# Tuning an antibody Fv against a Bacteroidota VOC domain-containing protein

The most distinctive residue at this site was a phenylalanine on one of the target's strands, ringed in the starting model by four light-chain side chains. The target was a VOC domain-containing protein from Bacteroidota, and the binder was an antibody Fv.

Target sequence: MSKTQTVFAPLLKIENGITDISFYKRAFNASEHFCFTNDDGSIHVAELDIDGAIFHLHEQMPGSGSCPHKLNDTTVTIGLFTENVHAVFDRAVAAGATIMNPVTDYEYGYRQGDLKDPFGHIWTIQKVI

Starting Fv: VH: QVQLVQSGAEVKKPGSSVKVSCKASGYTFTDYEINWVRQAPGQGLEYLGIIDSESGETNYNEKFKGRVTITADKSTSTAYMELSSLRSEDTAVYYCARGRERDGGYTSVFGVWGQGTMVTVSS VL: DVVMTQSPLSLPVTLGQPASISCRSSQSLFFFLDVHLLYWFQQRPGQSPRRLIYQASKRASGVPDRFSGSGSGTDFTLKISRVEAEDVGVYYCMQILELPYTFGQGTKLEIK

Folding the sequences together gives this model.
């Protein structure tokens, strides 16, 4: 019988007033499990799924952390492990991500490229080589 | 402008059936669920059921299962609720209301109601 | 089915005074983080219900700021800071966590 497995599901903060999070579908083929919006159509909280890996988006709220655009920085990089690093990286750029570091094969045994998404979150698209 | 417009009042005899329509306008009908609720005179709100307007899948309150049928016609952007084997206690105003977005959206839930349809069941 | 219990069922209030309506659910309405699937409606005499509060605490578009919702888990409150004449009607809470969706019994607000 299987037991409950520990997993991570990061919560990414975004600006208030965001109405379009389709970047994650276009970049990463994310599917949306649920989305709660405010009456003005802006995102309150959403659950997204990339190939079974869950993450959340939440508008910034007093006392619960700020989004990258407000901080003008971020304290976390999201590592996305995938078999096709170049294809995913290129698709994310085409969807609107900014290149931070191009895809490179590093001597420590990783293929990695770094992106900033439209909401200011940093993603490392990677695999072990 | 988003609207739900229902069919007019009906007077029915016990044992008969009634079919109430709910025509949507001002939005894409197949993007949202439609819910049905009723209210007997001087009483509270009572939930009947829901339809996914794209797939036609339904869920009915078990209290009414077997007597209620909810359908949707995508070509006319219209949902229907049919209640059979009518009794005097089925005398009520019947409402439709827009539900969740199909893509997991919860914001629109019960934000738009039809004007209500009075159904009177008497001999 | 989730049972929704409102109190009071009848609420006579002096014009300009505050009003408070309680709603309790038979199980937690918690969905995720700060989202509770609890809704408040106002029904004025002769009209369809109107959504006042969504997700326990968020004011619907066009609803005056004298209306507020609060609560979590199984206990929720609708408050009107200063009752006005147009606030007469019946107020309902509703849960959408599980089908069938269920309503409270309603609270009839009247000006005394």
């Amino acid at each position: 019988m299987s037991k409950t497995q520990t997993v991570f599901a990061p919560l990414l903060k975004i600006e208030n007033g965001i109405t379009d999070i389709s970047f994650y579908k276009r970049a990463f083929n994310a599917s949306e499990h649920f989305c709660f919006t405010n009456d003005d159509g802006s995102i309150h909280v959403a659950e997204l799924d990339i190939d079974g890996a869950i993450f959340h988006l939440h508008e910034q709220m007093p006392g619960s952390g700020s989004c990258p655009h407000k901080l003008n920085d971020t304290t976390v990089t999201i590592g996305l492990f995938t078999e096709n690093v170049h294809a995913v990286f290129d698709r994310a750029v085409a969807a609107g991500a900014t290149i931070m570091n191009p895809v490179t094969d590093y001597e420590y045994g990783y293929r990695q490229g770094d992106l900033k998404d439209p909401f200011g979150h940093i993603w490392t698209i990677q695999k072990v080589i | 402008q988003v609207q739900l417009v229902q069919s007019g009042a009906e007077v029915k005899k016990p044992g008969s059936s009634v079919k109430v329509s709910c025509k949507a306008s001002g939005y894409t009908f197949t993007d949202y669920e439609i819910n049905w609720v009723r209210q007997a005179p001087g009483q509270g709100l009572e939930y009947l059921g829901i339809i996914d307007s794209e797939s036609g899948e339904t869920n009915y309150n078990e209290k009414f299962k077997g007597r209620v049928t909810i359908t949707a016609d995508k070509s006319t952007s219209t949902a229907y609720m049919e209640l059979s084997s009518l009794r005097s206690e089925d005398t009520a105003v019947y409402y439709c209301a827009r539900g969740r977005e199909r893509d997991g959206g919860y914001t629109s839930v019960f934000g738009v109601w039809g004007q209500g349809t009075m159904v009177t069941v008497s001999s | 089915d989730v049972v929704m219990t409102q109190s009071p069922l009848s609420l006579p209030v002096t014009l300009g005074q505050p009003a408070s309506i309680s709603c309790r659910s038979s199980q937690s309405l918690f969905f995720f983080l700060d989202v509770h699937l609890l809704y408040w409606f106002q029904q004025r005499p002769g009209q369809s219900p109107r959504r006042l509060i969504y997700q326990a605490s968020k004011r619907a578009s066009g609803v005056p700021d004298r209306f507020s919702g609060s609560g979590s888990g199984t206990d929720f409150t609708l408050k009107i800071s200063r009752v006005e004449a147009e606030d007469v009607g019946v107020y309902y809470c509703m849960q959408i966590l599980e089908l069938p969706y269920t309503f409270g019994q309603g609270t009839k607000l009247e000006i005394k």

Every binding verdict here rests on a computed assessment of predicted structures, and nothing was measured. Binder residues carry HC (heavy chain) or LC (light chain) and are numbered sequentially along each chain; unprefixed residues belong to the target.

At the start, CDR-L1 covered that phenylalanine, Phe36, along with Phe34. CDR-H3 paired with the backbone of Cys35, while CDR-L2 and the nearby framework met the loop bearing Asn38 and Asp39. Each trial was compared with the parent sequence, meaning the best design up to that point.

## Trial 1: LC Ala56→Gly + LC Lys58→Arg

Checked in silico, LC Ala56→Gly + LC Lys58→Arg looked like an upgrade. In CDR-L2, LC Lys58 had hydrogen-bonded to Asn38 and His44. Arginine kept the Asn38 bond, still rested against His44 and added a salt bridge to Glu59, plausibly through its longer reach. LC position 56 made no lasting contact either way, but glycine could have relaxed the loop, so neither replacement earned sole credit. Both were carried forward.

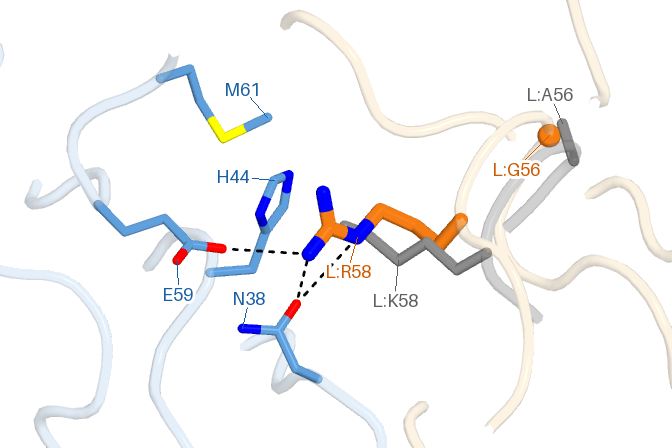
LC Ala56→Gly + LC Lys58→Arg near Asn38, His44, Glu59 and Met61, with old side chains gray, new ones orange and target residues blue. Dashes in these pictures mark polar contacts in a single prediction; some don't hold up in repeat predictions, and the text doesn't count them.

## Trial 2: HC Tyr106→Arg

HC Tyr106→Arg in CDR-H3 strengthened predicted binding. The tyrosine had leaned on Phe36, whereas arginine only grazed Cys35. Elsewhere, LC Gln55 gained a hydrogen bond to the Thr37 backbone. The arginine's own contacts did not explain the gain, though the Fv may have settled more comfortably without the ring. This replacement joined the parent sequence.

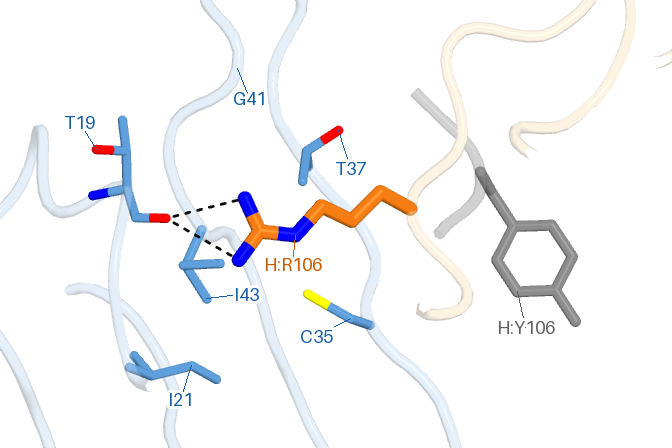
HC Tyr106→Arg near Thr19, Ile21, Cys35 and Thr37, with the old binder laid onto the new pose.

## Trial 3: LC Phe31→Leu + LC Asp34→Thr

With LC Phe31→Leu + LC Asp34→Thr, the modelled Fv appeared to bind far less tightly. In CDR-L1, LC Phe31 had nestled against Phe34 and Phe36, while LC Asp34 hydrogen-bonded to His44 and His58. The variant could not be placed reliably, leaving its contacts unknown. Removing both an aromatic ring and a carboxylate suited to histidine partners may have unseated the loop. Neither replacement was kept.

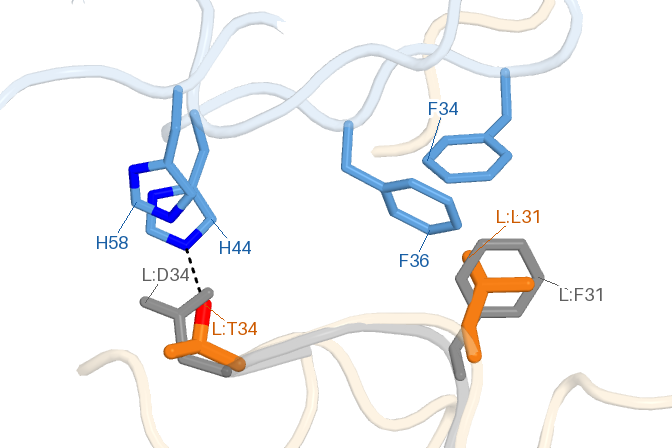
LC Phe31→Leu + LC Asp34→Thr with Phe34, Phe36, His44 and His58.

## Trial 4: LC Phe31→Gly

Run in silico, LC Phe31→Gly looked like a downgrade. Glycine offered no side chain to Phe34 or Phe36, and the disturbance spread: LC Leu33 left Leu11, and LC Asp34 lost its bond to His58. This suggested that the phenylalanine also helped hold its loop in position. The parent sequence stood.

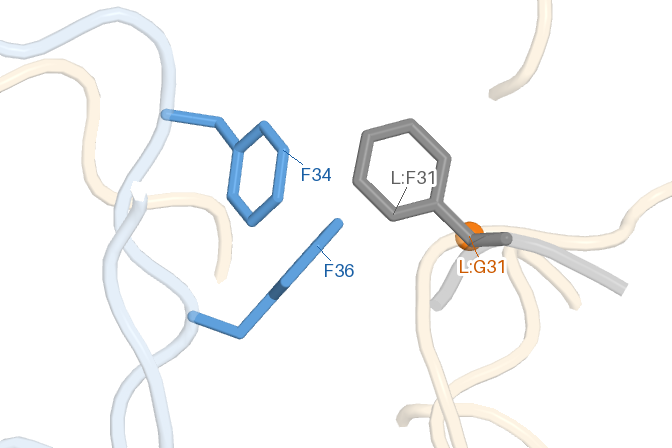
LC Phe31→Gly beside Phe34 and Phe36.

## Trial 5: LC Val35→Trp

LC Val35→Trp in CDR-L1 greatly weakened predicted binding. The compact valine had sat against Phe36, and with tryptophan no trustworthy arrangement of the complex emerged. The indole was probably too bulky for this crowded spot, so valine stayed.

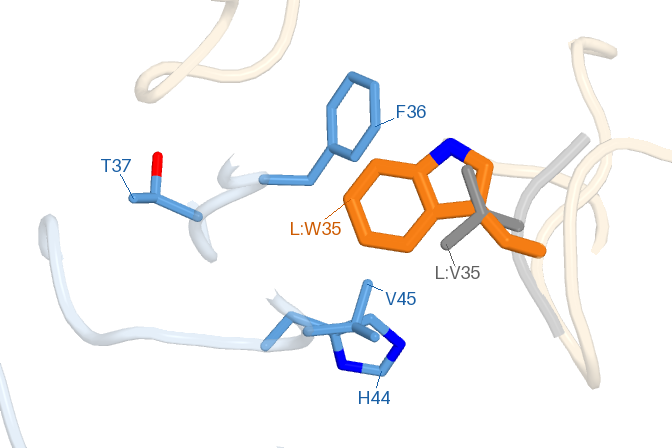
LC Val35→Trp with Phe36, Thr37, His44 and Val45.

## Trial 6: LC Tyr54→Leu

With LC Tyr54→Leu, the Fv was predicted to bind about as tightly. This framework tyrosine had covered Asn38 and Asp39 and hydrogen-bonded to the Asp39 backbone. Leucine, lacking a hydroxyl, kept only the Asn38 contact. Meanwhile, HC Arg106 gained a salt bridge to Glu32, and HC Thr107 formed backbone bonds with Cys35 and Thr37, perhaps offsetting the loss. The replacement was not adopted.

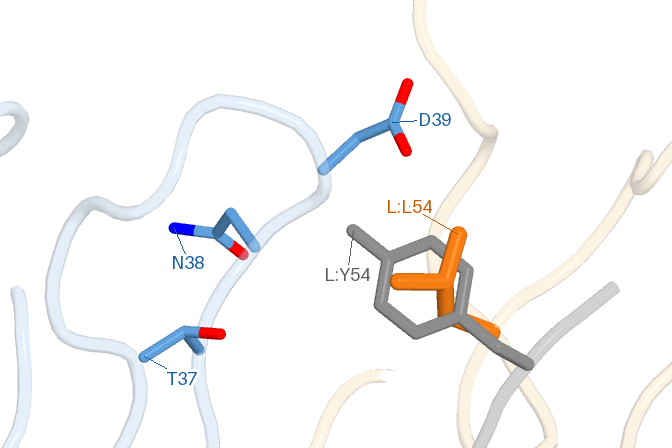
LC Tyr54→Leu next to Thr37, Asn38 and Asp39.

## Trial 7: LC Phe32→Asn + LC Val35→Ile

In silico, LC Phe32→Asn + LC Val35→Ile looked like a major downgrade. LC Phe32 had spanned Phe34, Val45 and His56, but the small, polar asparagine reached only Phe34. Isoleucine kept the Phe36 contact and added Val45, and LC Leu33 picked up His56. In CDR-L2, LC Gln55 lost its Thr37 bond and LC Arg58 its Glu59 salt bridge. Either the missing ring or the extra bulk could have been responsible, and both replacements were dropped.

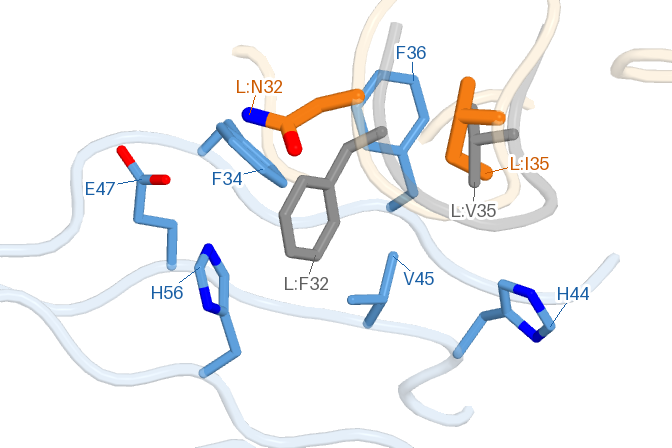
LC Phe32→Asn + LC Val35→Ile among Phe34, Phe36, Val45 and His56.

## Trial 8: LC Phe31→Leu + LC Gln55→Met

LC Phe31→Leu + LC Gln55→Met sharply weakened computed binding. Leucine still touched Phe34 and Phe36. Methionine lay against Phe36, Thr37 and His44 but gave up glutamine's hydrogen bond to the Thr37 backbone, while HC Thr107 gained a backbone bond to Cys35. These modest shifts did not account for so large a drop, although leucine may fit between aromatic rings less well than phenylalanine does. The parent sequence was retained.

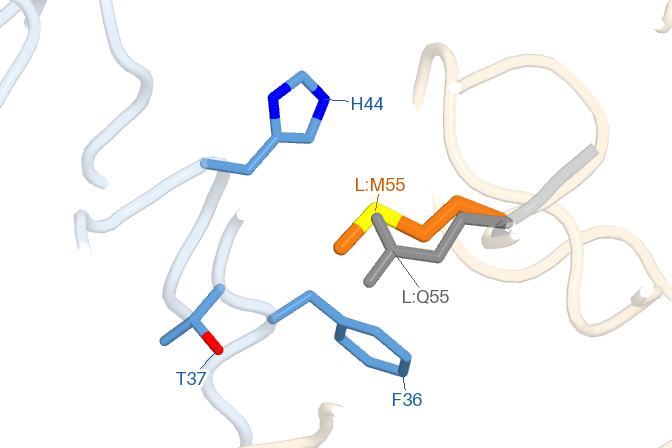
LC Gln55→Met with Phe36, Thr37 and His44.

## Trial 9: HC Arg106→Tyr + LC Ala60→Ser

With HC Arg106→Tyr + LC Ala60→Ser, the modelled binder appeared to hold the target much less tightly. Tyrosine returned to Phe36 in place of arginine's light touch on Cys35, while serine in CDR-L2 only brushed Asp39, as alanine had. LC Gln55 lost its Thr37 bond, and LC Arg58 lost a seemingly marginal hydrogen bond to His44. The direction agreed with trial 2, casting suspicion on the tyrosine. Neither replacement went forward.

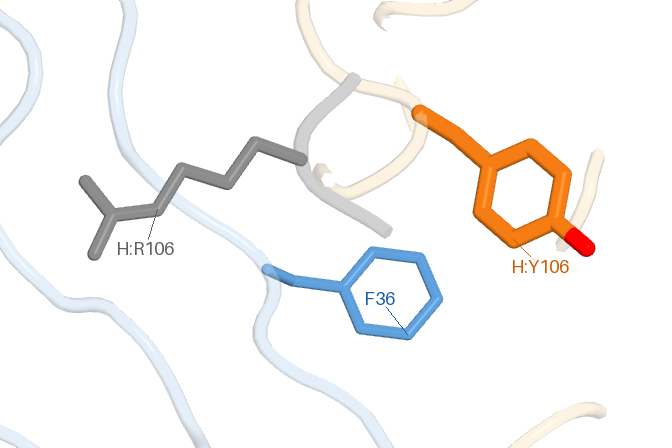
HC Arg106→Tyr near Phe36, with the old binder laid onto the new pose.

## Trial 10: HC Gly104→Arg + HC Gly105→Lys

Checked computationally, HC Gly104→Arg + HC Gly105→Lys looked like a wash. In CDR-H3, HC Arg104 only skimmed Glu32 and Cys35, like the glycine before it, and formed no salt bridge. HC Lys105 lay against Phe34, where glycine had just grazed Cys35. Extra positive charge alone apparently bought little, and the parent sequence stayed.

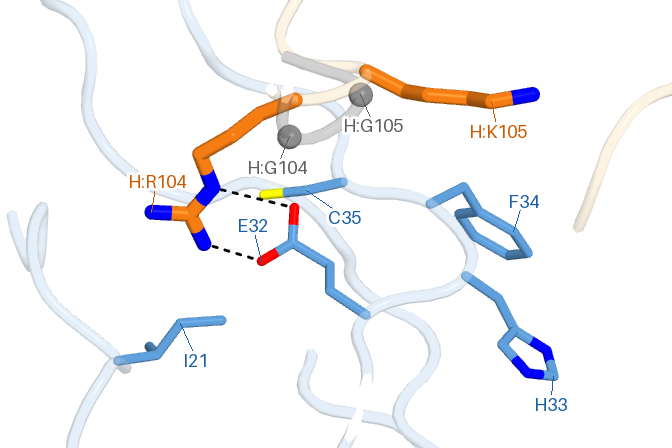
HC Gly104→Arg + HC Gly105→Lys along Glu32, His33, Phe34 and Cys35.

## Trial 11: LC Ala60→Ser

LC Ala60→Ser by itself left predicted binding about where it was. Both small side chains made only glancing contact with Asp39. LC Arg58 traded its His44 hydrogen bond and Glu59 salt bridge for a bond to the Thr37 backbone, which LC Gln55 released. Those polar links therefore seemed exchangeable, and the drop in trial 9 pointed more firmly to HC Tyr106. Alanine was retained.

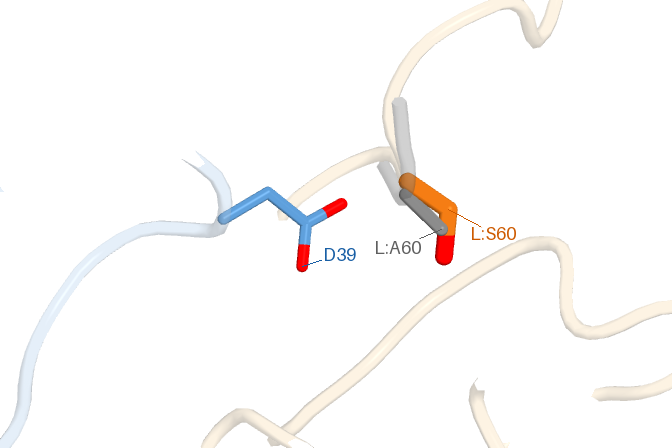
LC Ala60→Ser beside Asp39.

## Trial 12: LC Phe32→Leu

With LC Phe32→Leu, the Fv was expected to bind less tightly. Leucine preserved the contacts with Phe34 and His56 but fell short of Val45, and LC Gln55 lost its Thr37 bond. Hydrophobic character alone seemed insufficient here, with the full ring needed to span the patch. Phenylalanine stayed.

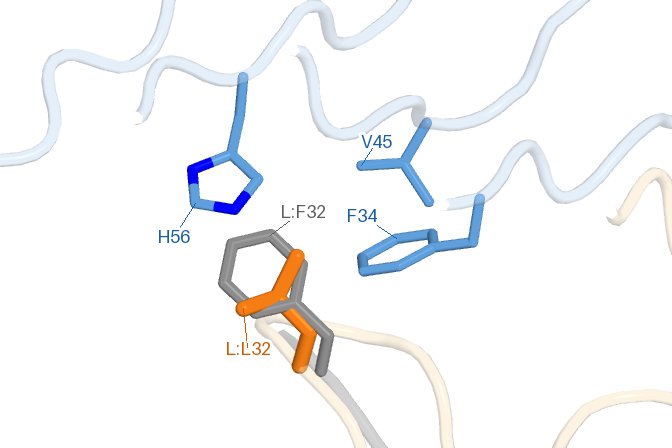
LC Phe32→Leu with Phe34, Val45 and His56.

## Trial 13: LC Leu37→Phe

In silico, LC Leu37→Phe came out about even. Both side chains rested on Phe36, suggesting that this CDR-L1 position could accommodate either hydrophobic shape. The LC Gln55 bond to Thr37 and the LC Arg58 salt bridge to Glu59 disappeared without an evident net cost. The parent sequence kept its leucine.

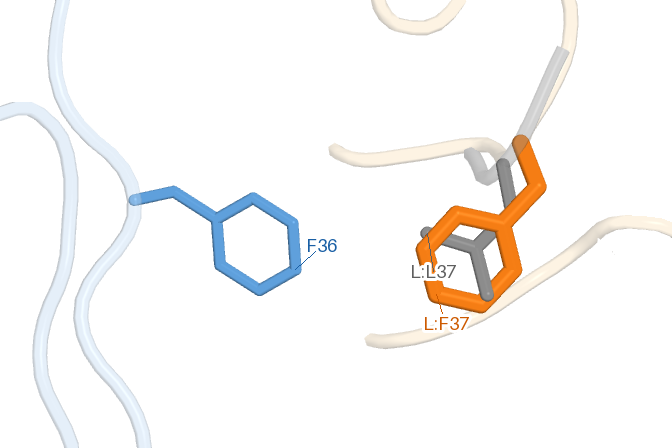
LC Leu37→Phe against Phe36.

## Trial 14: LC Gln55→Met

LC Gln55→Met in CDR-L2 left computed binding essentially as it was, and it was not kept. Methionine stayed on Phe36 and exchanged the Thr37 hydrogen bond for packing against Thr37 and His44, while LC Arg58 lost its His44 bond.

This implicated LC Phe31→Leu, alone or in combination, in the trial 8 drop. Since even glycine at that position had cost less, the trouble may have been leucine's branched shape more than its smaller size.

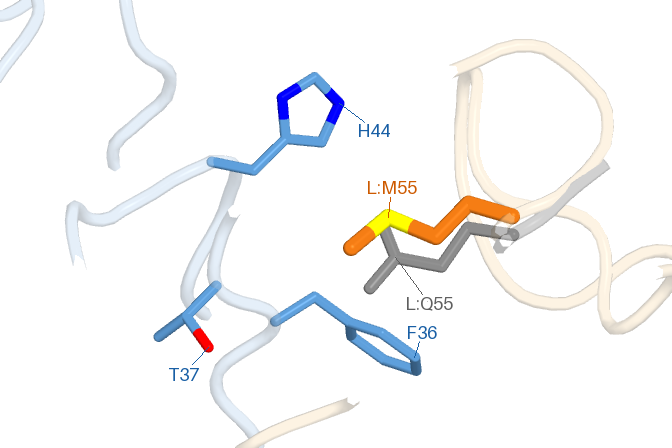
LC Gln55→Met beside Phe36, Thr37 and His44.

## Trial 15: HC Gly105→Lys + HC Ser108→Asn

With HC Gly105→Lys + HC Ser108→Asn, the modelled Fv appeared to bind more tightly. Where glycine had hardly reached Cys35, lysine formed a backbone-to-backbone bond with it and leaned on His33. HC Ser108 had lacked a consistent partner, but asparagine, with its longer amide side chain, hydrogen-bonded to Asp39 and the backbones of Thr37 and Asn38.

Between them, HC Arg106 gained a salt bridge to Glu32, and HC Thr107 paired with the Cys35 and Thr37 backbones. CDR-H3 seemed to have zipped up along the target strand. The lysine had brought no gain with a different partner in trial 10, but neither replacement was tested alone. Both entered the parent sequence.

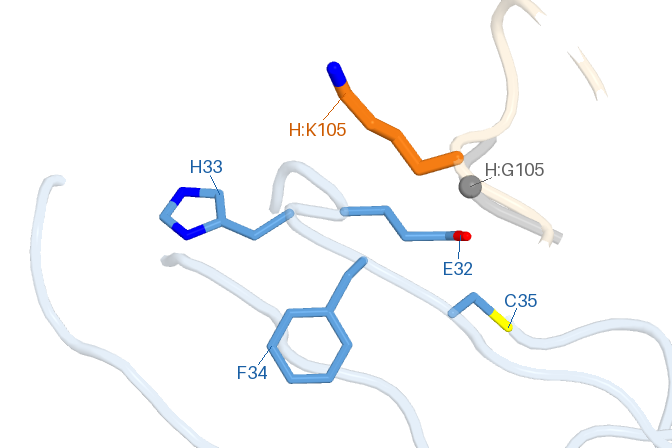
HC Gly105→Lys along Glu32, His33, Phe34 and Cys35.

## Trial 16: HC Gly104→Ile + LC Phe32→Arg

Checked in silico, HC Gly104→Ile + LC Phe32→Arg looked like a severe downgrade. Isoleucine lost glycine's faint contact with Glu32. Arginine stayed on Phe34 and formed a salt bridge with Glu47 but left Val45 and His56, while LC Leu33 and LC Asp34 added packing against His56 and His58, respectively. Trial 12 made the lost ring a plausible cause, although isoleucine could also have strained CDR-H3. Neither replacement was kept.

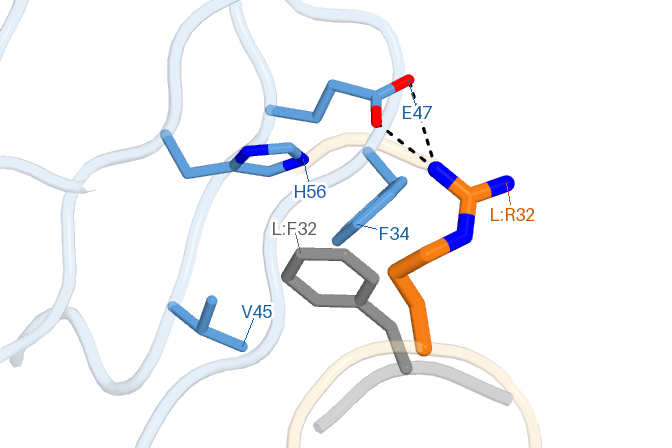
LC Phe32→Arg with Phe34, Val45, Glu47 and His56.

## The best design and what this target wants

The trial 15 design ranked best, with a confidently modelled interface and far better predicted binding than the start. It carried HC Gly105→Lys + HC Tyr106→Arg + HC Ser108→Asn + LC Ala56→Gly + LC Lys58→Arg.

Final Fv: VH: QVQLVQSGAEVKKPGSSVKVSCKASGYTFTDYEINWVRQAPGQGLEYLGIIDSESGETNYNEKFKGRVTITADKSTSTAYMELSSLRSEDTAVYYCARGRERDGKRTNVFGVWGQGTMVTVSS VL: DVVMTQSPLSLPVTLGQPASISCRSSQSLFFFLDVHLLYWFQQRPGQSPRRLIYQGSRRASGVPDRFSGSGSGTDFTLKISRVEAEDVGVYYCMQILELPYTFGQGTKLEIK

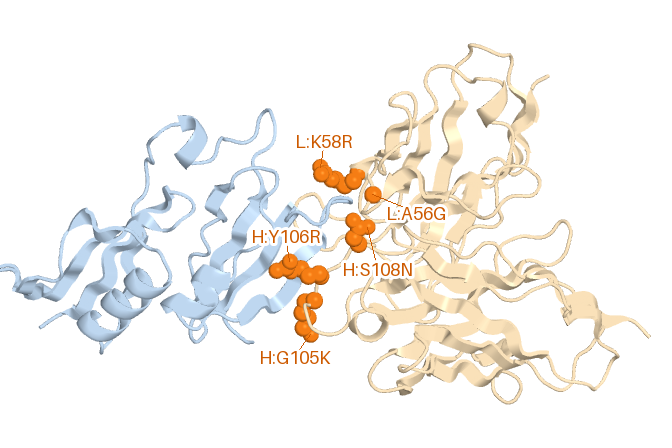
The whole final complex, with the target pale blue, the binder pale orange and side chains that differ from the start as orange spheres.

The predictions favored an aromatic core in CDR-L1, with LC Phe31 against Phe34 and Phe36, and LC Phe32 across Phe34, Val45 and His56. Beside it, the best design kept a compact LC Val35 on Phe36 and the carboxylate of LC Asp34 between His44 and His58.

In CDR-H3, they favored backbone pairing with Cys35 and Thr37 through HC Lys105 and HC Thr107, a positive HC Arg106 near Glu32, and the HC Asn108 amide facing Thr37 through Asp39. LC Arg58, together with LC Gly56, suited the polar edge near Asn38 and Glu59. LC positions 37, 54, 55 and 60 each tolerated the one alternative tried.

The models argued against tryptophan at LC position 35, tyrosine at HC position 106, and giving up either LC Phe31 or LC Phe32. Every variant lacking one of those rings had weaker predicted binding, even when it gained a salt bridge.